# Designing a minibinder against a KfrA DNA-binding domain

Our target is the KfrA N-terminal DNA-binding domain-containing protein from Pseudomonadota.

Target sequence: MDPPKDAVKKAIAQGQALIKSGKSKSEASQAMYALLKDEPREVTVAAFVTGASLTEKGALTYWYNCKRRAEKQVSPK

Starting binder: SEEEIVVTLEGVDVEIVAVPERDKKTGNPYLLFTVDASAPPSDSVVAKIVAIAKAVAARRGFSGKVEVEYEPDGDKELPIRIDPTPAEQAALNQ

Predicted starting complex, target first:
Amino acid sequence: MDPPKDAVKKAIAQGQALIKSGKSKSEASQAMYALLKDEPREVTVAAFVTGASLTEKGALTYWYNCKRRAEKQVSPK
Amino acid sequence: SEEEIVVTLEGVDVEIVAVPERDKKTGNPYLLFTVDASAPPSDSVVAKIVAIAKAVAARRGFSGKVEVEYEPDGDKELPIRIDPTPAEQAALNQ
């Protein structure tokens, strides 16, 4: 696993700030996803664990939900 | 291939998606059921979601261990993992 990139560090900081401000894990992961959409899935999932205070298993679920929400914005149901 | 099920359970709209995955440690296949609900599901709604996931998984050859992982903050997302039995695992790895 390569060291975290600048975008990953920024996304983690954003997620942690949102959690600290009282936002949900869903809200934190959603904001992080927007910053990490060019990264491989495994990088984003790992970032969710740290930035959104998720378990690895939970982070994968949240990643899929973020991905589908983004897809709905491009191609509305 | 992913399989999407959209249902309303006790007034809660639930999107359930079966996602083929592989365990990172073992490489073995499992099904992840990603759940996105319109509101945090009650225990009764959770039980119904799990029953749906188990039925879908069984049809697809995943009748083994069921893990349901609740996130501590009571969010509207519910991770569900269903593994194959050892016999099913052997068949899937062929």

Every structure and outcome we discuss is a computed prediction, and none has been checked at the bench.

## Candidate 1

We begin on the binder with lysine in place of Glu2, valine in place of Glu4 and isoleucine in place of Asp75. Glu2 pairs with target Arg68, Glu4 has no lasting partner, and Asp75 hydrogen-bonds to target Ser26 and Tyr62.

The modelled interaction gets weaker. The Arg68 salt bridge disappears, and isoleucine only rests against Tyr62. Either loss could be responsible.

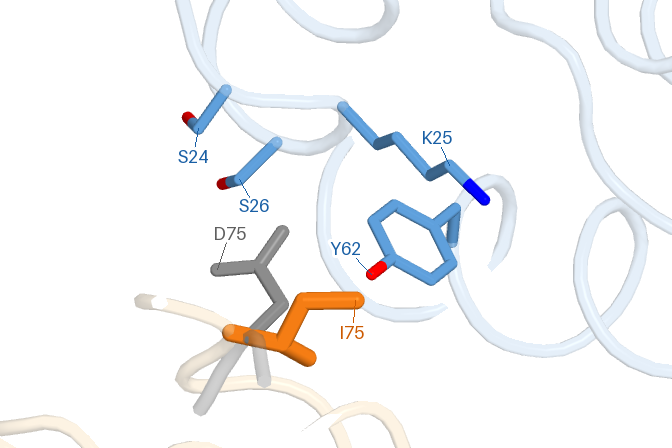
Isoleucine in place of Asp75 near target Ser26 and Tyr62, with old side chains gray, new ones orange and target residues blue. Dashes in these pictures mark polar contacts in a single prediction; the text follows the consensus of the predictions, so the two can differ.

## Candidate 2

Now take aspartate in place of Glu21, leucine in place of Glu67 and arginine in place of Glu71. These glutamates form salt bridges with target Arg41, Lys57 and Lys25, respectively.

The candidate is far inferior by the score. No reliable complex emerges, perhaps because so much charge pairing is disturbed at once.

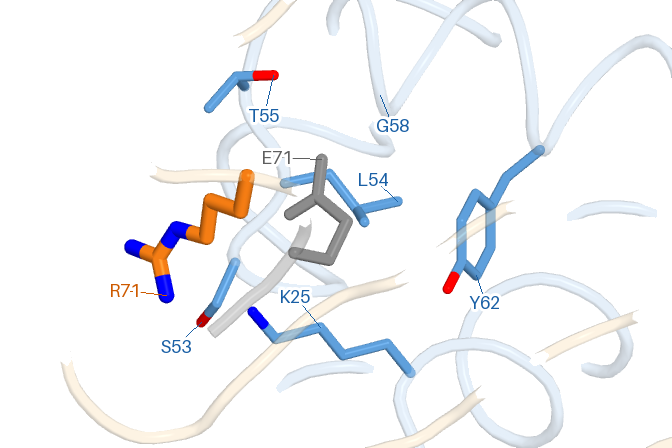
Arginine in place of Glu71 near target Lys25, Thr55 and Tyr62.

## Candidate 3

Here we have glutamate in place of Thr34, a third-strand residue that lies against target Thr61 and Tyr64 and hydrogen-bonds to Arg68.

This is predicted to weaken binding. Glutamate touches Tyr64 and Arg68 without forming a salt bridge, while binder Val35 and Asp36 lose their hold on target Asn65 and Arg69. The longer side chain probably crowds this stretch.

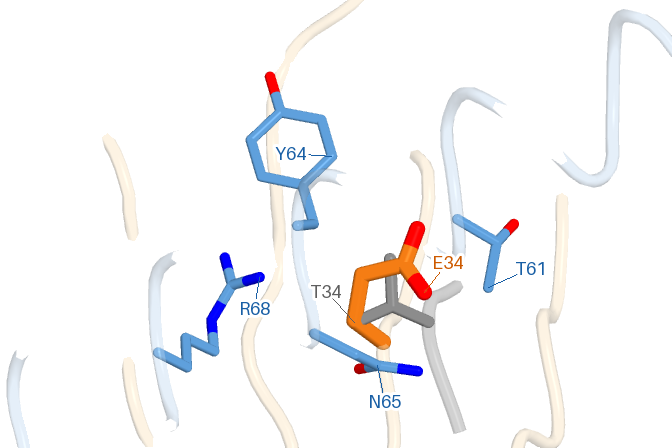
Glutamate in place of Thr34 near target Thr61, Tyr64 and Arg68.

## Candidate 4

Consider proline in place of Lys76, a loop residue whose positive charge sits near target Arg69.

The score is essentially unchanged. Proline removes the like-charge pairing and only grazes target Ser26, so that repulsion may cost little. We keep the starting design as the parent sequence.

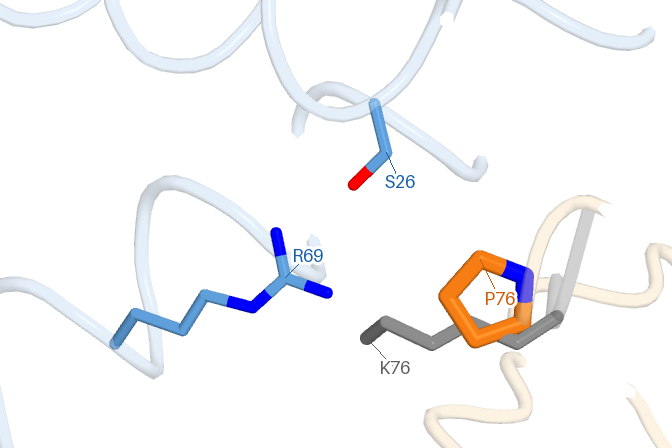
Proline in place of Lys76 near target Ser26 and Arg69.

## Candidate 5

Next come phenylalanine in place of Glu15, threonine in place of Val19 and leucine in place of Glu71. The glutamates pair with target Lys72 and Lys25, and Val19 contacts target Tyr64.

Predicted binding weakens. Threonine still meets Tyr64 and leucine finds target Tyr62, but both salt bridges go. A new one, from binder Lys24 to target Glu42, apparently cannot compensate.

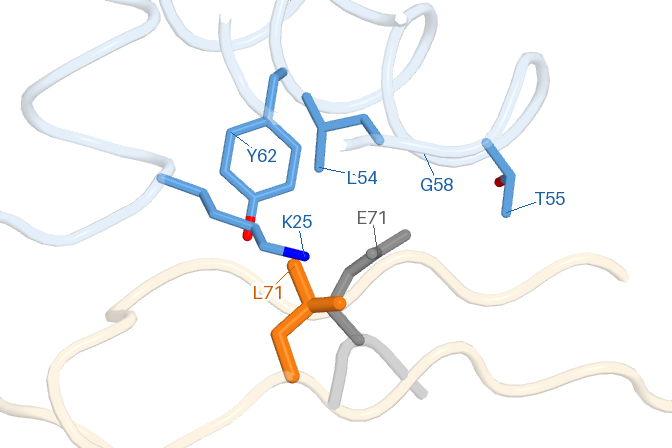
Leucine in place of Glu71 near target Lys25 and Tyr62.

## Candidate 6

This edit is methionine in place of Pro79, which sits on the fifth strand against target Gly58 and Thr61.

The modelled interaction stays about level. Methionine covers the same residues, and gains and losses elsewhere may cancel. We do not keep it.

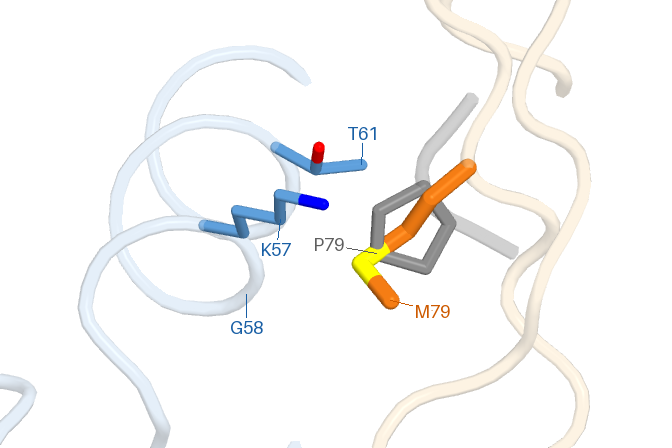
Methionine in place of Pro79 near target Gly58 and Thr61.

## Candidate 7

On the same strand, try serine in place of Glu77. The glutamate contacts target Tyr62, hydrogen-bonds to Ser26 and Asn65, and pairs with Arg69.

The candidate is superior by the score and becomes the parent sequence. Serine gives up the salt bridge but keeps Tyr62 and Asn65, while binder Asp75 gains a hydrogen bond to Ser26. A smaller polar group may let the neighbouring loop settle better.

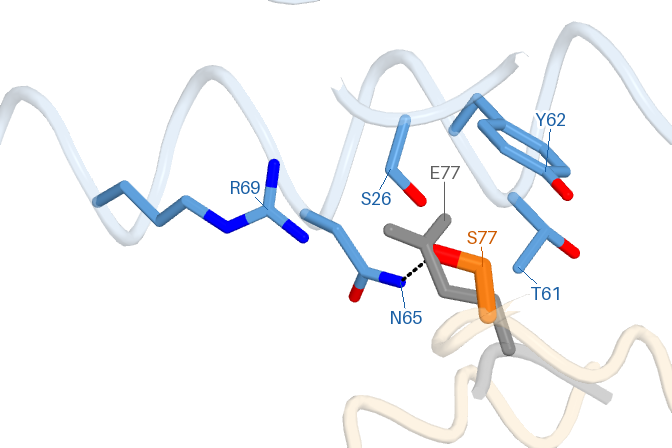
Serine in place of Glu77 near target Ser26, Tyr62, Asn65 and Arg69.

## Candidate 8

We turn to arginine in place of Glu21, phenylalanine in place of Tyr30 and lysine in place of Glu71. Glu21 engages target Arg41, Leu60 and Tyr64, Tyr30 brushes Leu60, and Glu71 pairs with target Lys25.

Predicted binding weakens sharply. The complex has no dependable arrangement, plausibly because positive side chains now face positive partners.

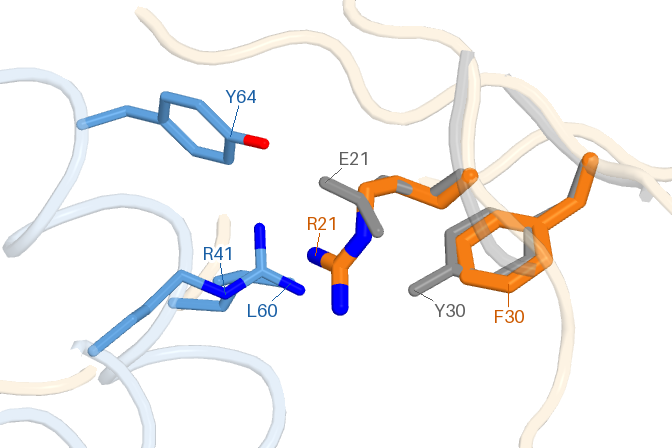
Arginine in place of Glu21 and phenylalanine in place of Tyr30, overlaid on the parent's pose near target Arg41, Leu60 and Tyr64.

## Candidate 9

These strand edits are isoleucine in place of Val17, leucine in place of Val35 and isoleucine in place of Leu78. Val17 touches target Arg68, Val35's backbone bonds to target Asn65, and Leu78 skims target Thr61.

By the score, this is inferior. The Arg68 contact and backbone bond survive, while the light Thr61 contact fades and binder Asp36 and Asp75 shift their contacts. No clear cause stands out.

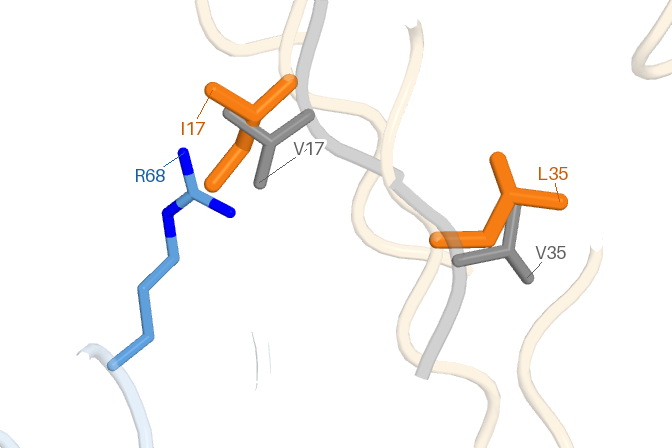
Leucine in place of Val35 and isoleucine in place of Val17 near target Arg68.

## Candidate 10

Take aspartate in place of Glu21, leucine in place of Asp75 and isoleucine in place of Arg81. Glu21 reaches target Arg41, Leu60 and Tyr64, Asp75 bonds to target Ser26 and Tyr62, and Arg81 grazes target Lys57.

The modelled interaction gets much weaker. Aspartate retains Arg41 but loses Leu60 and Tyr64, suggesting that length matters alongside charge. Leucine touches target Lys25 and Tyr62 without hydrogen bonding, and isoleucine leans on Lys57.

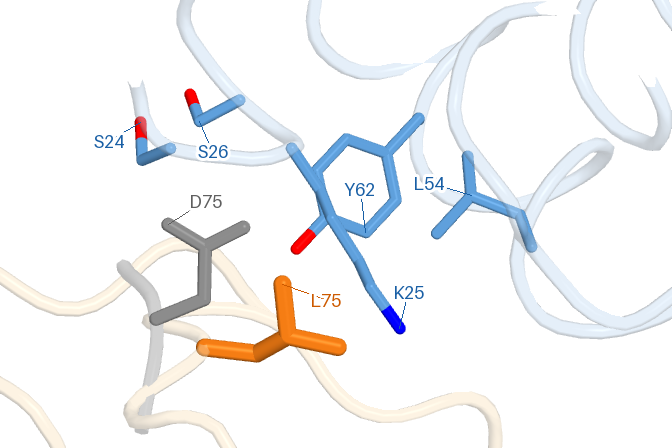
Leucine in place of Asp75 near target Lys25, Ser26 and Tyr62.

## Candidate 11

Now we have alanine in place of Glu21, proline in place of Glu71 and lysine in place of Asp75. These acids serve target Arg41, Lys25 and the Ser26–Tyr62 patch, respectively.

The edits are predicted to weaken binding greatly. No trustworthy placement is found. Removing acids that face a basic surface is a likely cause, though we cannot apportion the blame.

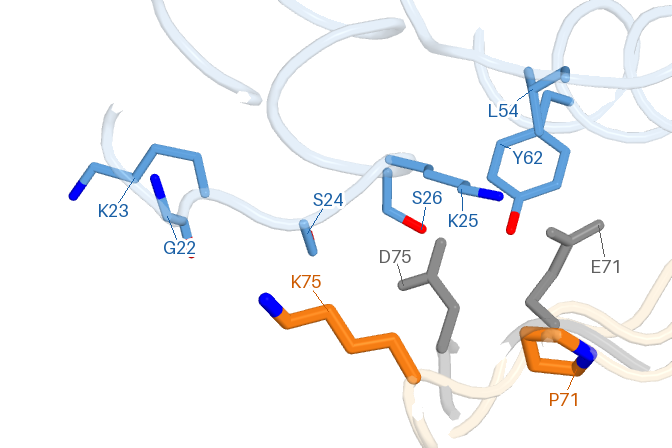
Lysine in place of Asp75 and proline in place of Glu71, overlaid on the parent's pose near target Lys25, Ser26 and Tyr62.

## Candidate 12

Consider alanine in place of Asp43, asparagine in place of Glu71 and tryptophan in place of Arg81. Asp43, in a helix, has no steady partner, Glu71 pairs with target Lys25, and Arg81 only brushes target Lys57.

The modelled interaction gets much stronger, and this becomes the parent sequence. Alanine makes no lasting contact and asparagine just grazes Lys25, but tryptophan lies against Lys57. Binder Tyr30 joins it, Asp23 replaces Glu67 as that lysine's salt-bridge partner, and Glu69 bonds to target Thr55's backbone.

Aromatic rings suit lysine's long carbon chain and positive tip, so enclosing Lys57 may explain the gain. Still, no edit here is tested alone.

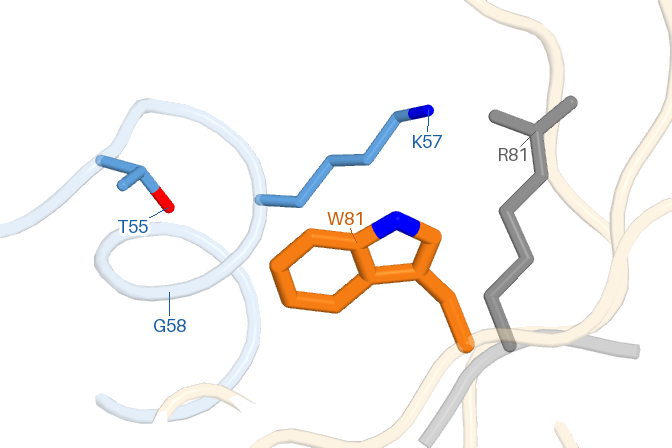
Tryptophan in place of Arg81 near target Thr55, Lys57 and Gly58.

## Candidate 13

Here is leucine in place of Tyr30, the third-strand aromatic now lying against target Lys57.

The result is far inferior by the score. Leucine makes no steady target contact, and binder Glu69 loses its bonds to the backbone of target Thr55 and Gly58. The ring probably helps organize this corner.

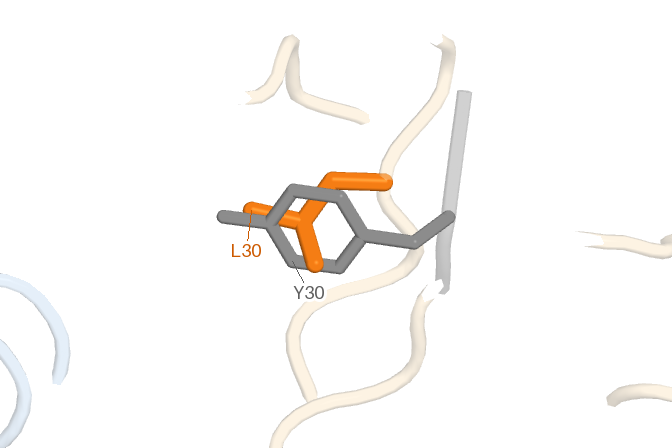
Leucine in place of Tyr30, with the old binder overlaid on the new pose and no target residue near enough to draw.

## Candidate 14

Next is valine in place of Pro79, which now touches target Gly58, Thr61 and Tyr62.

Predicted binding becomes much weaker. Valine meets target Lys57 and Gly58 instead, and binder Glu69 and Asp75 lose bonds to the target backbone. Methionine is tolerated in an earlier parent, so valine's branching close to the backbone may be the difficulty.

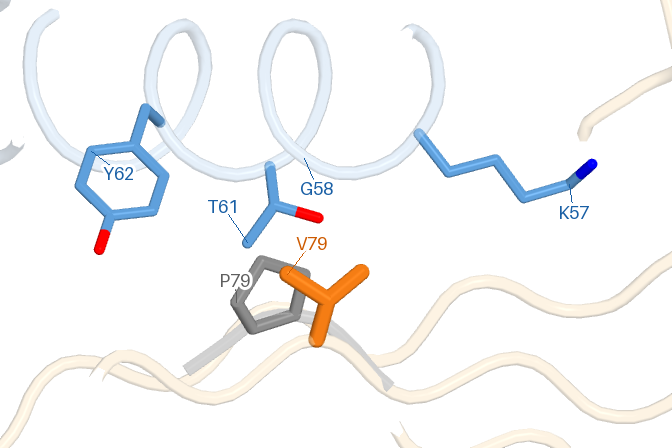
Valine in place of Pro79 near target Lys57, Gly58, Thr61 and Tyr62.

## Candidate 15

Try isoleucine in place of Leu32, which rests on target Leu60 and Tyr64 from the third strand.

The modelled interaction weakens greatly. Isoleucine keeps Leu60 but trades Tyr64 for target Thr61. Since these side chains are isomers, shape seems to matter more than hydrophobicity alone.

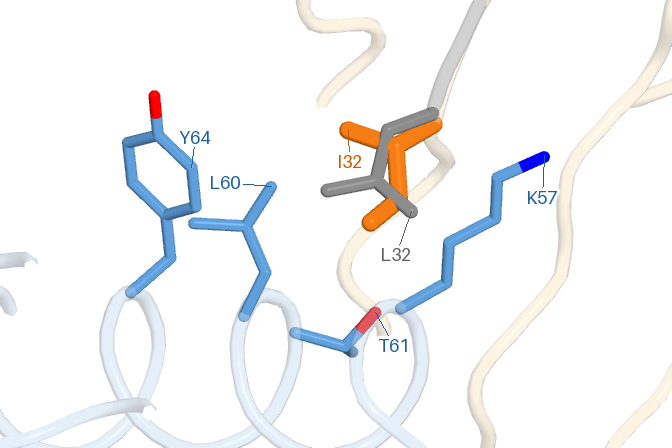
Isoleucine in place of Leu32 near target Leu60, Thr61 and Tyr64.

## Candidate 16

We combine glutamine in place of Glu15, leucine in place of Lys24 and valine in place of Glu69. Glu15 pairs with target Lys72, Lys24 pairs with target Glu56, and Glu69 hydrogen-bonds to target Thr55 and Gly58.

This is predicted to weaken binding considerably. Both salt bridges vanish, although leucine still touches Glu56, and valine has no steady partner. The lost polar contacts probably add up.

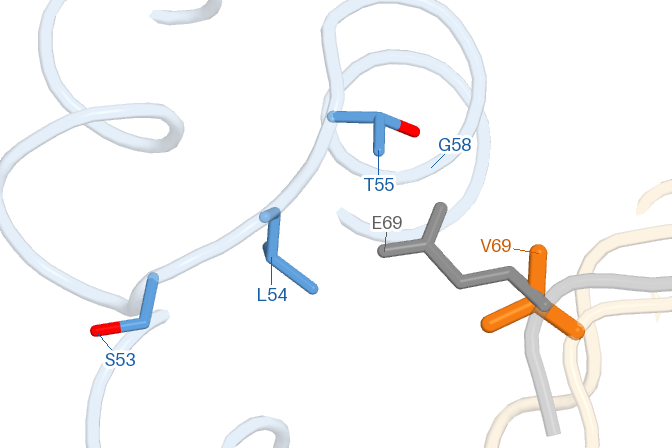
Valine in place of Glu69 near target Thr55 and Gly58.

## Candidate 17

Take aspartate in place of Glu2, asparagine in place of Asp36 and tyrosine in place of Asp75. Glu2 and Asp36 pair with target Arg68 and Arg69, while Asp75 hydrogen-bonds to target Lys25, Ser26 and Tyr62.

By the score, the candidate is far inferior. Aspartate preserves the Arg68 bridge, but asparagine loses Arg69, and tyrosine merely touches target Ser24. Either loss could explain the decline.

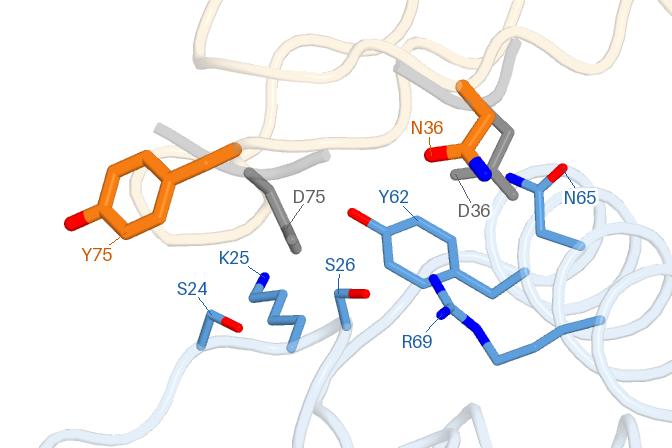
Tyrosine in place of Asp75 and asparagine in place of Asp36 near target Ser24, Ser26, Tyr62 and Arg69.

## What this target asks of a binder

Candidate 12 is the best overall, far superior to the start by the score, with a confidently predicted interface. It carries alanine in place of Asp43, asparagine in place of Glu71, serine in place of Glu77 and tryptophan in place of Arg81.

Final binder: SEEEIVVTLEGVDVEIVAVPERDKKTGNPYLLFTVDASAPPSASVVAKIVAIAKAVAARRGFSGKVEVEYNPDGDKSLPIWIDPTPAEQAALNQ

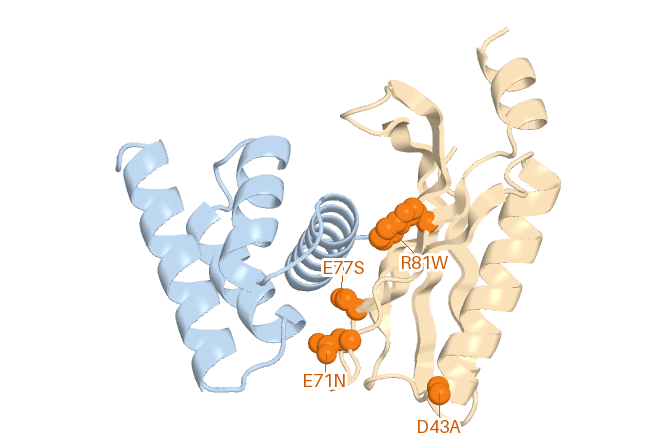
The final complex, with the target pale blue, the binder pale orange and side chains that differ from the start as orange spheres.

The predictions favor closely fitted binder strands against the target's helical face: Leu32 on Leu60 and Tyr64, compact Thr34 on Thr61 and Tyr64, and Pro79 over Gly58. They favor small, polar Ser77 beside target Asn65, and aromatic Tyr30 and Trp81 with acidic Asp23 around target Lys57.

They also favor keeping binder Glu2, Glu15, Glu21 and Asp36 opposite target Arg68, Lys72, Arg41 and Arg69, and binder Glu69 and Asp75 bonding to the target backbone near Thr55 and Ser26. That evidence comes from combined edits, and not every salt bridge is needed, as binder positions 71 and 77 show.

They disfavor positive or hydrophobic replacements for the retained acids, shortening Glu21, glutamate at position 34, losing the ring at 30, and branching next to the backbone at 32 or 79.